# Substitutions in an antibody Fv against a PqqD family protein

The target is a PqqD family protein from Sulfolobaceae.

Target sequence (residues cited without a prefix): MELKKRIKLKEEKFGVVVFDTETEKVFVTNNIGKEIIEKLKEGKNLNQIVDELVKEYEEDSEQIRKDVNEFIEQLKKMDLVKE

Starting Fv (H: for heavy and L: for light, each numbered sequentially): VH: DVQLQESGPSLVKPSQTLSLTCSVTGDSIGIPAWSWIRKFPGNRLEYMGYVFPYDYTDYNPSLKSRISITRDTSKNQYYLDLNSVTTEDTATYYCANHKLEYWGQGTLVTVSA VL: DIVLTQSPATLSVTPGNSVSLSCRASQSVGNKLHWYQQKSHESPRLLIKAASTLESGIPSRFSGSGSGTDFTLSINSVETEDFGMYFCQQSLDDIGTFGGGTKLEIK

A model of the two together, with the target as the first chain:
Amino acid sequence: MELKKRIKLKEEKFGVVVFDTETEKVFVTNNIGKEIIEKLKEGKNLNQIVDELVKEYEEDSEQIRKDVNEFIEQLKKMDLVKE
Amino acid sequence: DVQLQESGPSLVKPSQTLSLTCSVTGDSIGIPAWSWIRKFPGNRLEYMGYVFPYDYTDYNPSLKSRISITRDTSKNQYYLDLNSVTTEDTATYYCANHKLEYWGQGTLVTVSA
Amino acid sequence: DIVLTQSPATLSVTPGNSVSLSCRASQSVGNKLHWYQQKSHESPRLLIKAASTLESGIPSRFSGSGSGTDFTLSINSVETEDFGMYFCQQSLDDIGTFGGGTKLEIK
Repeated sequence: MELKKRIKLKEEKFGVVVFDTETEKVFVTNNIGKEIIEKLKEGKNLNQIVDELVKEYEEDSEQIRKDVNEFIEQLKKMDLVKE
Repeated sequence: DVQLQESGPSLVKPSQTLSLTCSVTGDSIGIPAWSWIRKFPGNRLEYMGYVFPYDYTDYNPSLKSRISITRDTSKNQYYLDLNSVTTEDTATYYCANHKLEYWGQGTLVTVSA
Repeated sequence: DIVLTQSPATLSVTPGNSVSLSCRASQSVGNKLHWYQQKSHESPRLLIKAASTLESGIPSRFSGSGSGTDFTLSINSVETEDFGMYFCQQSLDDIGTFGGGTKLEIK
């Protein structure tokens, strides 16, 4: 799974601004979403992303997995990723 | 409908900075990204770059050491600065939205000593 | 870089006849190919977006076809106001490129 090439990403203190150059829609996410996006750009799979976030935030792994899945589903719904 | 109009000098000397303003009037809601295009003598068109939300930009690699596109949303204007011009920068300059659906009338800028 | 090659460079036609203008891309652009008209002393005007979608306000005698690398702009029964330059433009890249243009002139 990876981000589509048409997507421009701009990092901010609050997260990341995502601009779809085709649809001209703007998606803004917080710092957790920014980290998920960064790990996607590094080629990491869902399990790697979850494992790293669980370690970093010392949170319940089931909750982290749920949050990552919901975020990935949101990216798919907005047509921002390809399998 | 939206209207775009370029303004700025028509003559610039070599090594100076070419500075243009695009004024946007009418209904621009839903158009978040704005561009500059130029047409050289001989009918060659070049997409120079655009500015998008949070004032981020994307530039043609051939220009990115010399180009700056900025905006002032309170004035509904955006700007082109092209540094260190040469006679090869002589062209008609157009402002347009990022998807090139709405174009200004164009302004001829001549770079000459 | 994606190169767009337009042919012919010049096309002479008598009003009332129909014409087709070609645009070939050096690699596939899917349907991210758009057609513009530019008459003398005017700005470019979008005619066709996404290969085949007629822009609002453009006469129905204009049509576009093709996908991938080979695209055609067709003008059915050319009118005198149709003479001028025609450009294709690809938007697959963030900074898209234009073709060299086809000049449509009176025969």

All structures and binding outcomes here are computational predictions rather than measurements.

## 1. L:S91→E / L:D93→E

Swap in L:S91→E / L:D93→E and the Fv is predicted to bind more strongly than the starting design. Neither original CDR-L3 residue keeps a steady contact with the target. L:E91 now forms a salt bridge and a backbone hydrogen bond with R6, in a target loop, while L:E93 only grazes that arginine.

Nearby, L:D94 trades its salt bridge with K8 for one with R6 and settles against T21. H:Y56 stops packing against E12, and the positive H:K99 now lies close to R6. Pairing the arginine with carboxylates probably outweighs that repulsion. Both substitutions carry forward into the current lead.

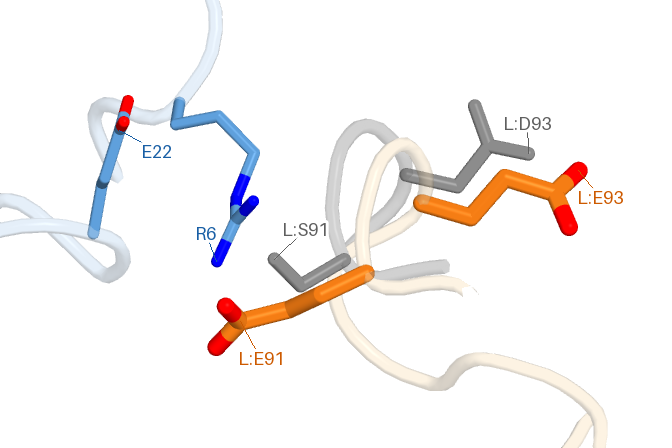
L:S91→E / L:D93→E near R6 and E22, with old side chains in gray, new ones in orange and target residues in blue. Throughout, dashed lines are the polar contacts of just the one model drawn; the text counts only contacts that most of the models share.

## 2. L:E91→S

The L:E91→S variant is predicted to engage the target less strongly than the current lead does. This reversion removes the glutamate that pairs with R6, and the resulting complex cannot be modelled reliably. Serine is short and uncharged, so it cannot replace the salt bridge. Because L:E93 is still present, the comparison isolates a benefit from L:E91, which stays in the lead.

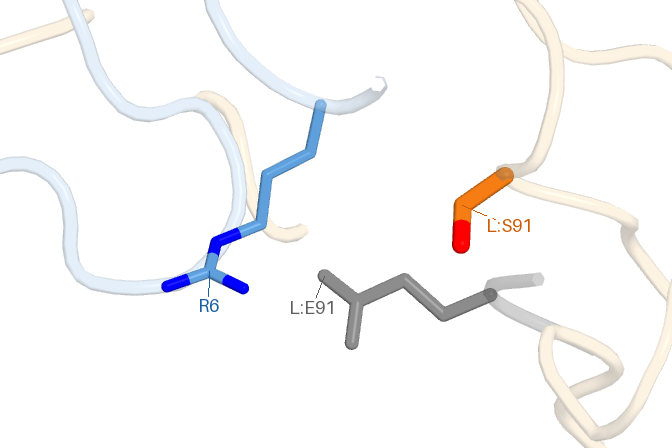
L:E91→S beside target residue R6.

## 3. H:P32→L / H:H98→A / L:L92→I

H:P32→L / H:H98→A / L:L92→I versus the current lead: far weaker predicted binding. In the lead, H:P32 of CDR-H1 rests against F19 and E24. H:H98 of CDR-H3 lies against T21 and hydrogen-bonds to E24, while L:L92 of CDR-L3 just brushes R6.

The variant's placement is too uncertain to assign new contacts. Alanine has neither the ring nor the hydrogen-bonding nitrogens of histidine, which is a plausible cost, but the effects of these substitutions cannot be separated. None is kept.

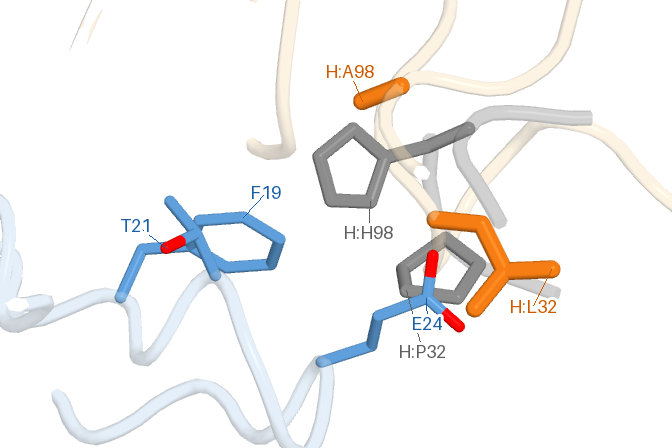
H:P32→L / H:H98→A with target residues F19, T21 and E24.

## 4. H:F52→H / L:E91→D

With H:F52→H / L:E91→D swapped in, the Fv ends up a much weaker binder in the prediction. The lead's H:F52, in CDR-H2, sits against K8, K10 and F19 on the target's strands, and L:E91 pairs with R6. No dependable binding geometry emerges for the variant.

Histidine is more polar than phenylalanine and may be a poorer partner for the F19 ring and the lysines' hydrocarbon stems. Aspartate keeps the negative charge but is a methylene shorter, so it may reach R6 less well. Either or both could be responsible, and the lead is unchanged.

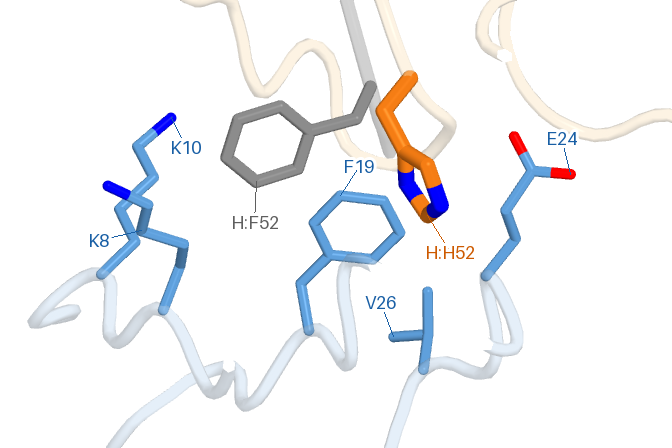
H:F52→H among target residues K8, K10, F19, E24 and V26.

## 5. H:Y56→L

The H:Y56→L variant engages the target more strongly than the current lead, as modelled. The CDR-H2 tyrosine lies against K10 and V17 and hydrogen-bonds to E12. Leucine gives up those contacts and packs against K8 and F19, both of which offer nonpolar surface.

The rest of the loop shifts its contacts too. H:F52 leaves K10 for T21 and E24, H:Y54 gains a backbone hydrogen bond with K10, and H:P53 loses its packing against F19 and V26. The gain may therefore reflect a reseating of the loop as much as the leucine's own contacts. This variant becomes the current lead.

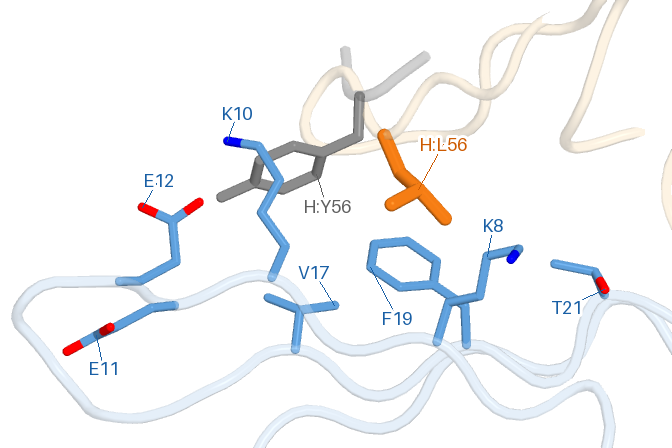
H:Y56→L with surrounding target residues, including K8, K10, E12, V17 and F19.

## 6. H:P32→Y / H:Y54→F / L:D94→E

H:P32→Y / H:Y54→F / L:D94→E against the current lead: much weaker computed binding. In the lead, H:P32 contacts E24, and H:Y54 covers V17, F19 and V28 alongside its backbone hydrogen bond with K10. L:D94 here forms salt bridges with R6 and K8, packs against K8 and T21, and hydrogen-bonds to T21.

The variant cannot be placed on the target with confidence. Added bulk at H:32, the missing hydroxyl at H:54 and a longer acid within the polar network at L:94 are all possible causes. The lead stays as it is.

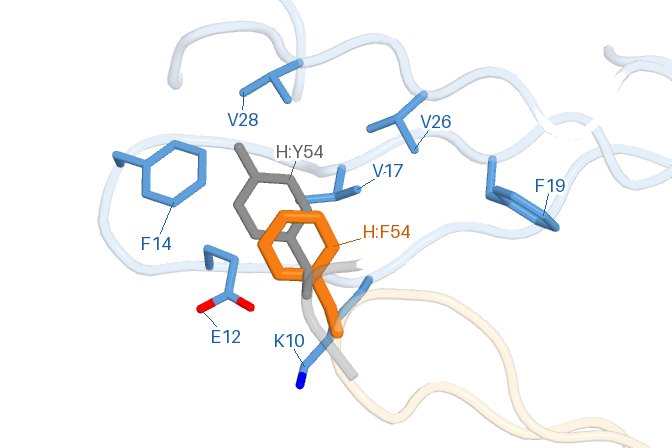
H:Y54→F with nearby target residues, including K10, V17, F19 and V28.

## 7. H:P32→I / L:L92→Y

Introduce H:P32→I / L:L92→Y and the Fv is expected to bind far more weakly than the current lead. The original residues have modest roles at the interface, with H:P32 resting against E24 and L:L92 skimming R6. Those contacts do not explain so large a drop, and the variant gives no trustworthy complex to inspect. The pair is not carried forward.

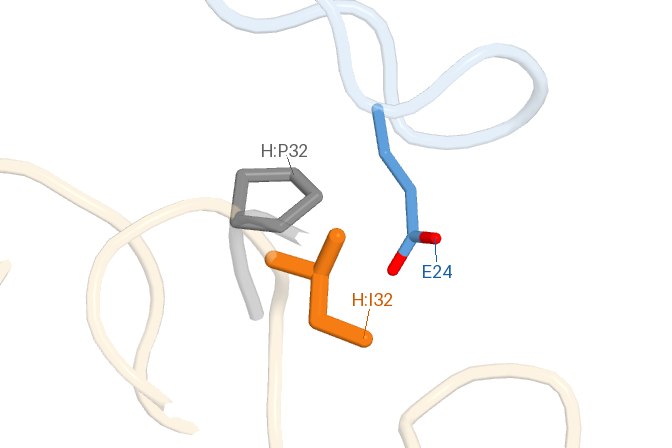
H:P32→I beside target residue E24.

## 8. H:P53→K / H:Y54→L / H:L56→F

The H:P53→K / H:Y54→L / H:L56→F variant is computed to hold the target far less strongly than the current lead does. In the lead, these CDR-H2 residues gather around F19. H:P53 touches it lightly, H:Y54 spans it together with V17 and V28, and H:L56 meets it along with K8.

Where the replacements sit is uncertain. Lysine may bring an unwelcome positive charge toward a hydrophobic patch bordered by K8 and K10, and leucine may cover less of that patch than tyrosine does. No single substitution can be blamed, and the lead is retained.

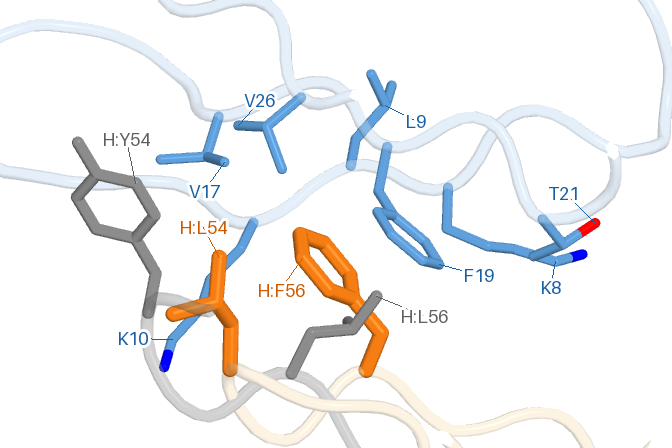
H:Y54→L / H:L56→F with target residues including K8, K10, V17 and F19.

## 9. L:L92→Y

L:L92→Y versus the current lead: about equivalent in predicted binding. Where leucine hardly reaches R6, tyrosine packs against K5 and makes a backbone hydrogen bond with it. Meanwhile L:D94 loses its packing against T21, which may offset the gain. The substitution is not adopted.

Since L:L92→Y is tolerated alone, the drop in variant 7 points to H:P32→I in that background, either by itself or combined with the tyrosine.

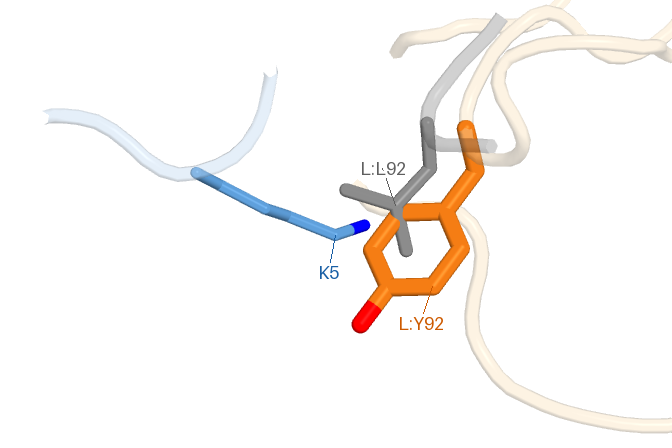
L:L92→Y beside target residue K5.

## 10. H:S28→T

Swap in H:S28→T and the Fv is predicted to bind much like the current lead. Neither serine nor threonine makes a lasting target contact from this CDR-H1 position, so the extra methyl group presumably has nothing to act on. The lead keeps H:S28.

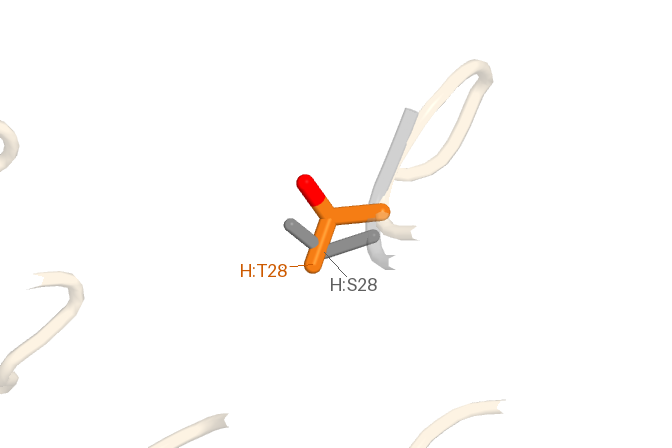
H:S28→T, with no target residue close enough to be drawn.

## 11. H:F52→I / H:Y54→F / H:L56→I

The H:F52→I / H:Y54→F / H:L56→I variant is modelled as engaging the target much less strongly than the current lead. In the lead, H:F52 lies across F19, T21 and E24, H:Y54 covers V17, F19 and V28, and H:L56 contacts K8 and F19. The variant has no reliable bound arrangement.

All the replacements are hydrophobic, which suggests that this surface demands shape as well as nonpolar character. Isoleucine branches close to the backbone and lacks a flat ring, and the H:Y54 hydroxyl may also matter. The set is dropped with the individual effects unresolved.

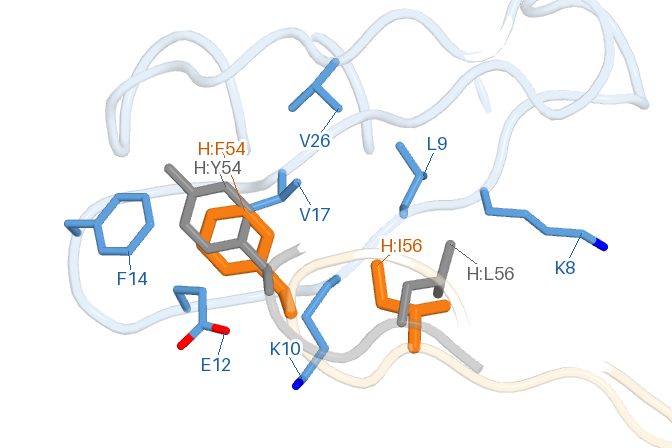
H:Y54→F / H:L56→I with target residues including K8, K10, E12, F14 and V17.

## 12. L:K32→R / L:E91→R / L:L92→A

L:K32→R / L:E91→R / L:L92→A compared with the current lead: far weaker, by prediction. In CDR-L1, L:R32 preserves the lysine's salt bridge with E22 and adds packing against it. L:R91 loses both the salt bridge and the backbone hydrogen bond with R6, and L:A92 loses the leucine's faint contact there.

On the heavy chain, H:F52 comes away from T21 and E24, H:L56 exchanges F19 for K10, and H:Y50 picks up F19. Charge reversal next to R6 is the likeliest cause, in keeping with variant 2, though it is not isolated here. The lead is unchanged.

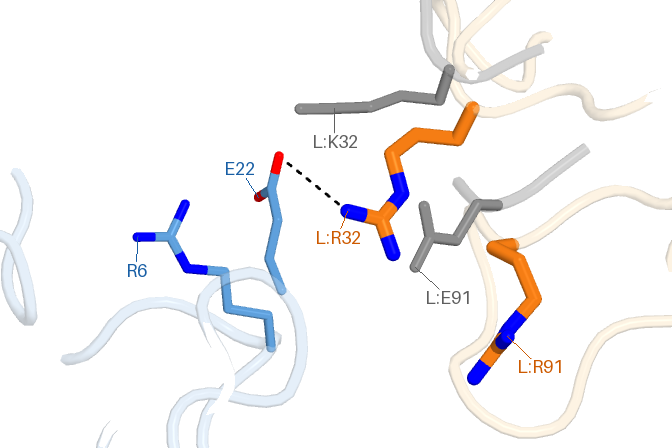
L:K32→R / L:E91→R with target residues R6 and E22.

## 13. H:L56→W / H:K99→Y / L:E93→K

Put in H:L56→W / H:K99→Y / L:E93→K and predicted binding falls far below that of the current lead. In the lead, H:L56 fits against K8 and F19, and L:E93 grazes R6. H:K99 of CDR-H3 hydrogen-bonds to the backbone of E22 and lies along E24, despite the like charge of R6 nearby.

The variant's position on the target is unresolved. Tyrosine removes that repulsion but probably sacrifices the E22 bond, L:K93 could add fresh repulsion with R6, and tryptophan may be too large for its site. None of these substitutions is retained.

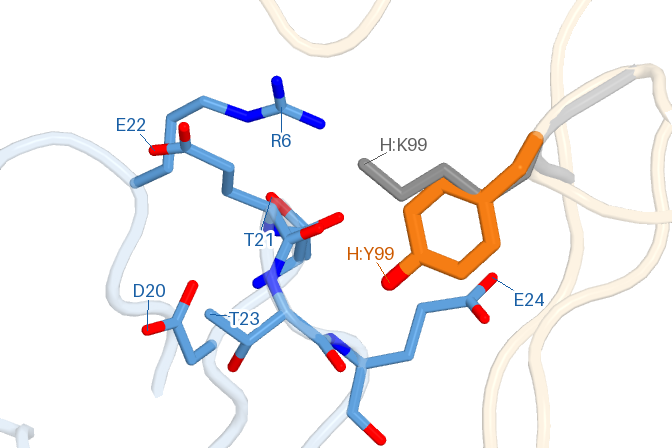
H:K99→Y, with the variant laid onto the earlier design's pose, near target residues including R6, E22 and E24.

## 14. H:P32→L / H:A33→V / H:Y54→H

The H:P32→L / H:A33→V / H:Y54→H variant is expected to engage the target far less strongly than the current lead does. In the lead, H:P32 rests against E24 and H:A33 makes only glancing contact with it, while H:Y54 covers V17, F19 and V28.

With no credible model of the new complex, the explanation is tentative. A smaller, more polar histidine may suit the hydrophobic patch poorly, and changing adjacent CDR-H1 residues may reshape that loop. The lead stands.

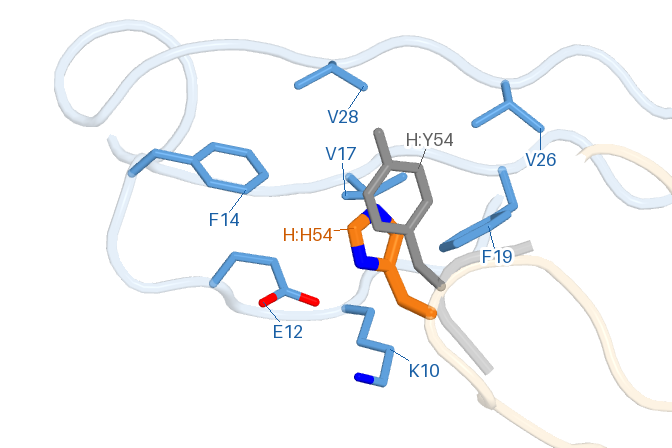
H:Y54→H, with the variant laid onto the earlier design's pose, near target residues including K10, V17, F19 and V28.

## 15. H:I29→S / H:P32→I / H:L56→Y

H:I29→S / H:P32→I / H:L56→Y versus the current lead: stronger predicted binding. Position H:29 has no steady target contact before or after, and H:I32 rests against E24 as the proline does. The restored H:Y56 keeps the leucine's contacts with K8 and F19 and extends to K10. Elsewhere, H:K99 is no longer close to R6, H:D58 loses its salt bridge with K8, and L:D94 stops packing against T21.

Broader packing and relieved repulsion may contribute, but no substitution can be credited alone. H:P32→I is also part of the large drop in variant 7, and leucine outperforms tyrosine at H:56 in variant 5, so both positions appear to depend on their surroundings. H:S29 might let CDR-H1 accommodate the isoleucine, although the contacts do not show this. The whole set is carried forward.

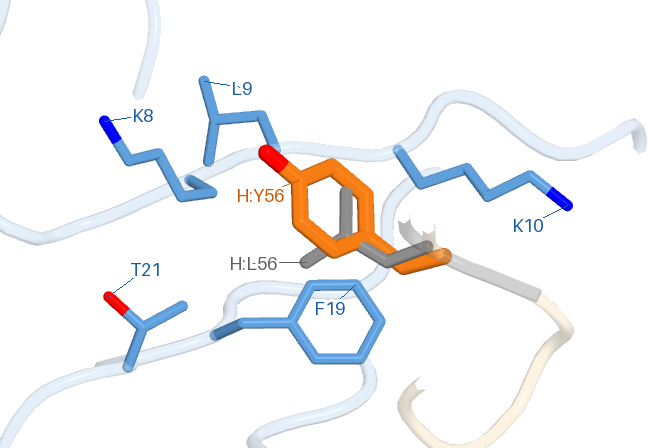
H:L56→Y with target residues K8, L9, K10, F19 and T21.

## Final design

Variant 15 is the best design overall: VH: DVQLQESGPSLVKPSQTLSLTCSVTGDSSGIIAWSWIRKFPGNRLEYMGYVFPYDYTDYNPSLKSRISITRDTSKNQYYLDLNSVTTEDTATYYCANHKLEYWGQGTLVTVSA VL: DIVLTQSPATLSVTPGNSVSLSCRASQSVGNKLHWYQQKSHESPRLLIKAASTLESGIPSRFSGSGSGTDFTLSINSVETEDFGMYFCQQELEDIGTFGGGTKLEIK

It differs from the start by H:I29→S / H:P32→I / L:S91→E / L:D93→E, with H:56 back at its original tyrosine. It is predicted to bind far more strongly than the starting Fv, and its interface is modelled with moderate confidence.

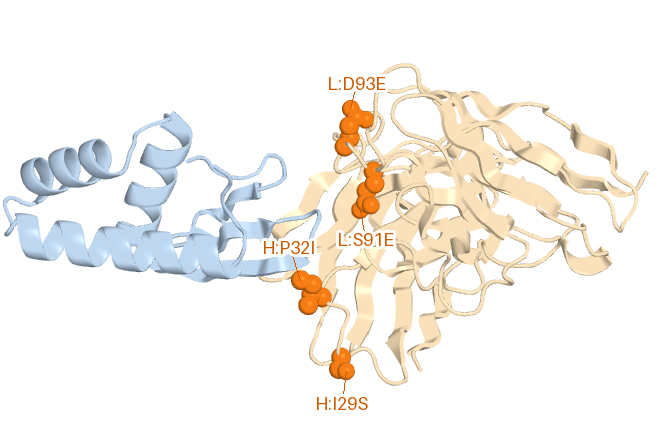
The whole final complex, with the target in pale blue, the binder in pale orange and side chains that differ from the start as orange spheres.

## What this target wants from a binder

The predictions favor acidic CDR-L3 residues facing R6. Glutamate at L:91 has the clearest support, since reverting it alone weakens predicted binding. L:D94 also pairs with R6, while packing against K8 and hydrogen-bonding to T21.

Across the target's strands, they favor large, mostly nonpolar CDR-H2 side chains: H:F52 against F19, T21 and E24, and H:Y54 against V17 and V28 with a backbone hydrogen bond to K10. At H:56, either tyrosine or leucine can cover K8 and F19, depending on the background.

Around the acidic E22 and E24, the favored designs retain positive charges and hydrogen-bond donors. L:K32 pairs with E22, H:K99 bonds to its backbone, and H:H98 bonds to E24. Proline or, in a suitable context, isoleucine at H:32 adds packing against E24.

The predictions argue against removing or reversing the charge at L:91. They also counsel caution in replacing H:F52, H:Y54, H:H98, H:K99 or L:D94, even with similar residues, although that evidence comes entirely from combined substitutions. Peripheral changes such as H:S28→T and L:L92→Y offer no clear predicted gain.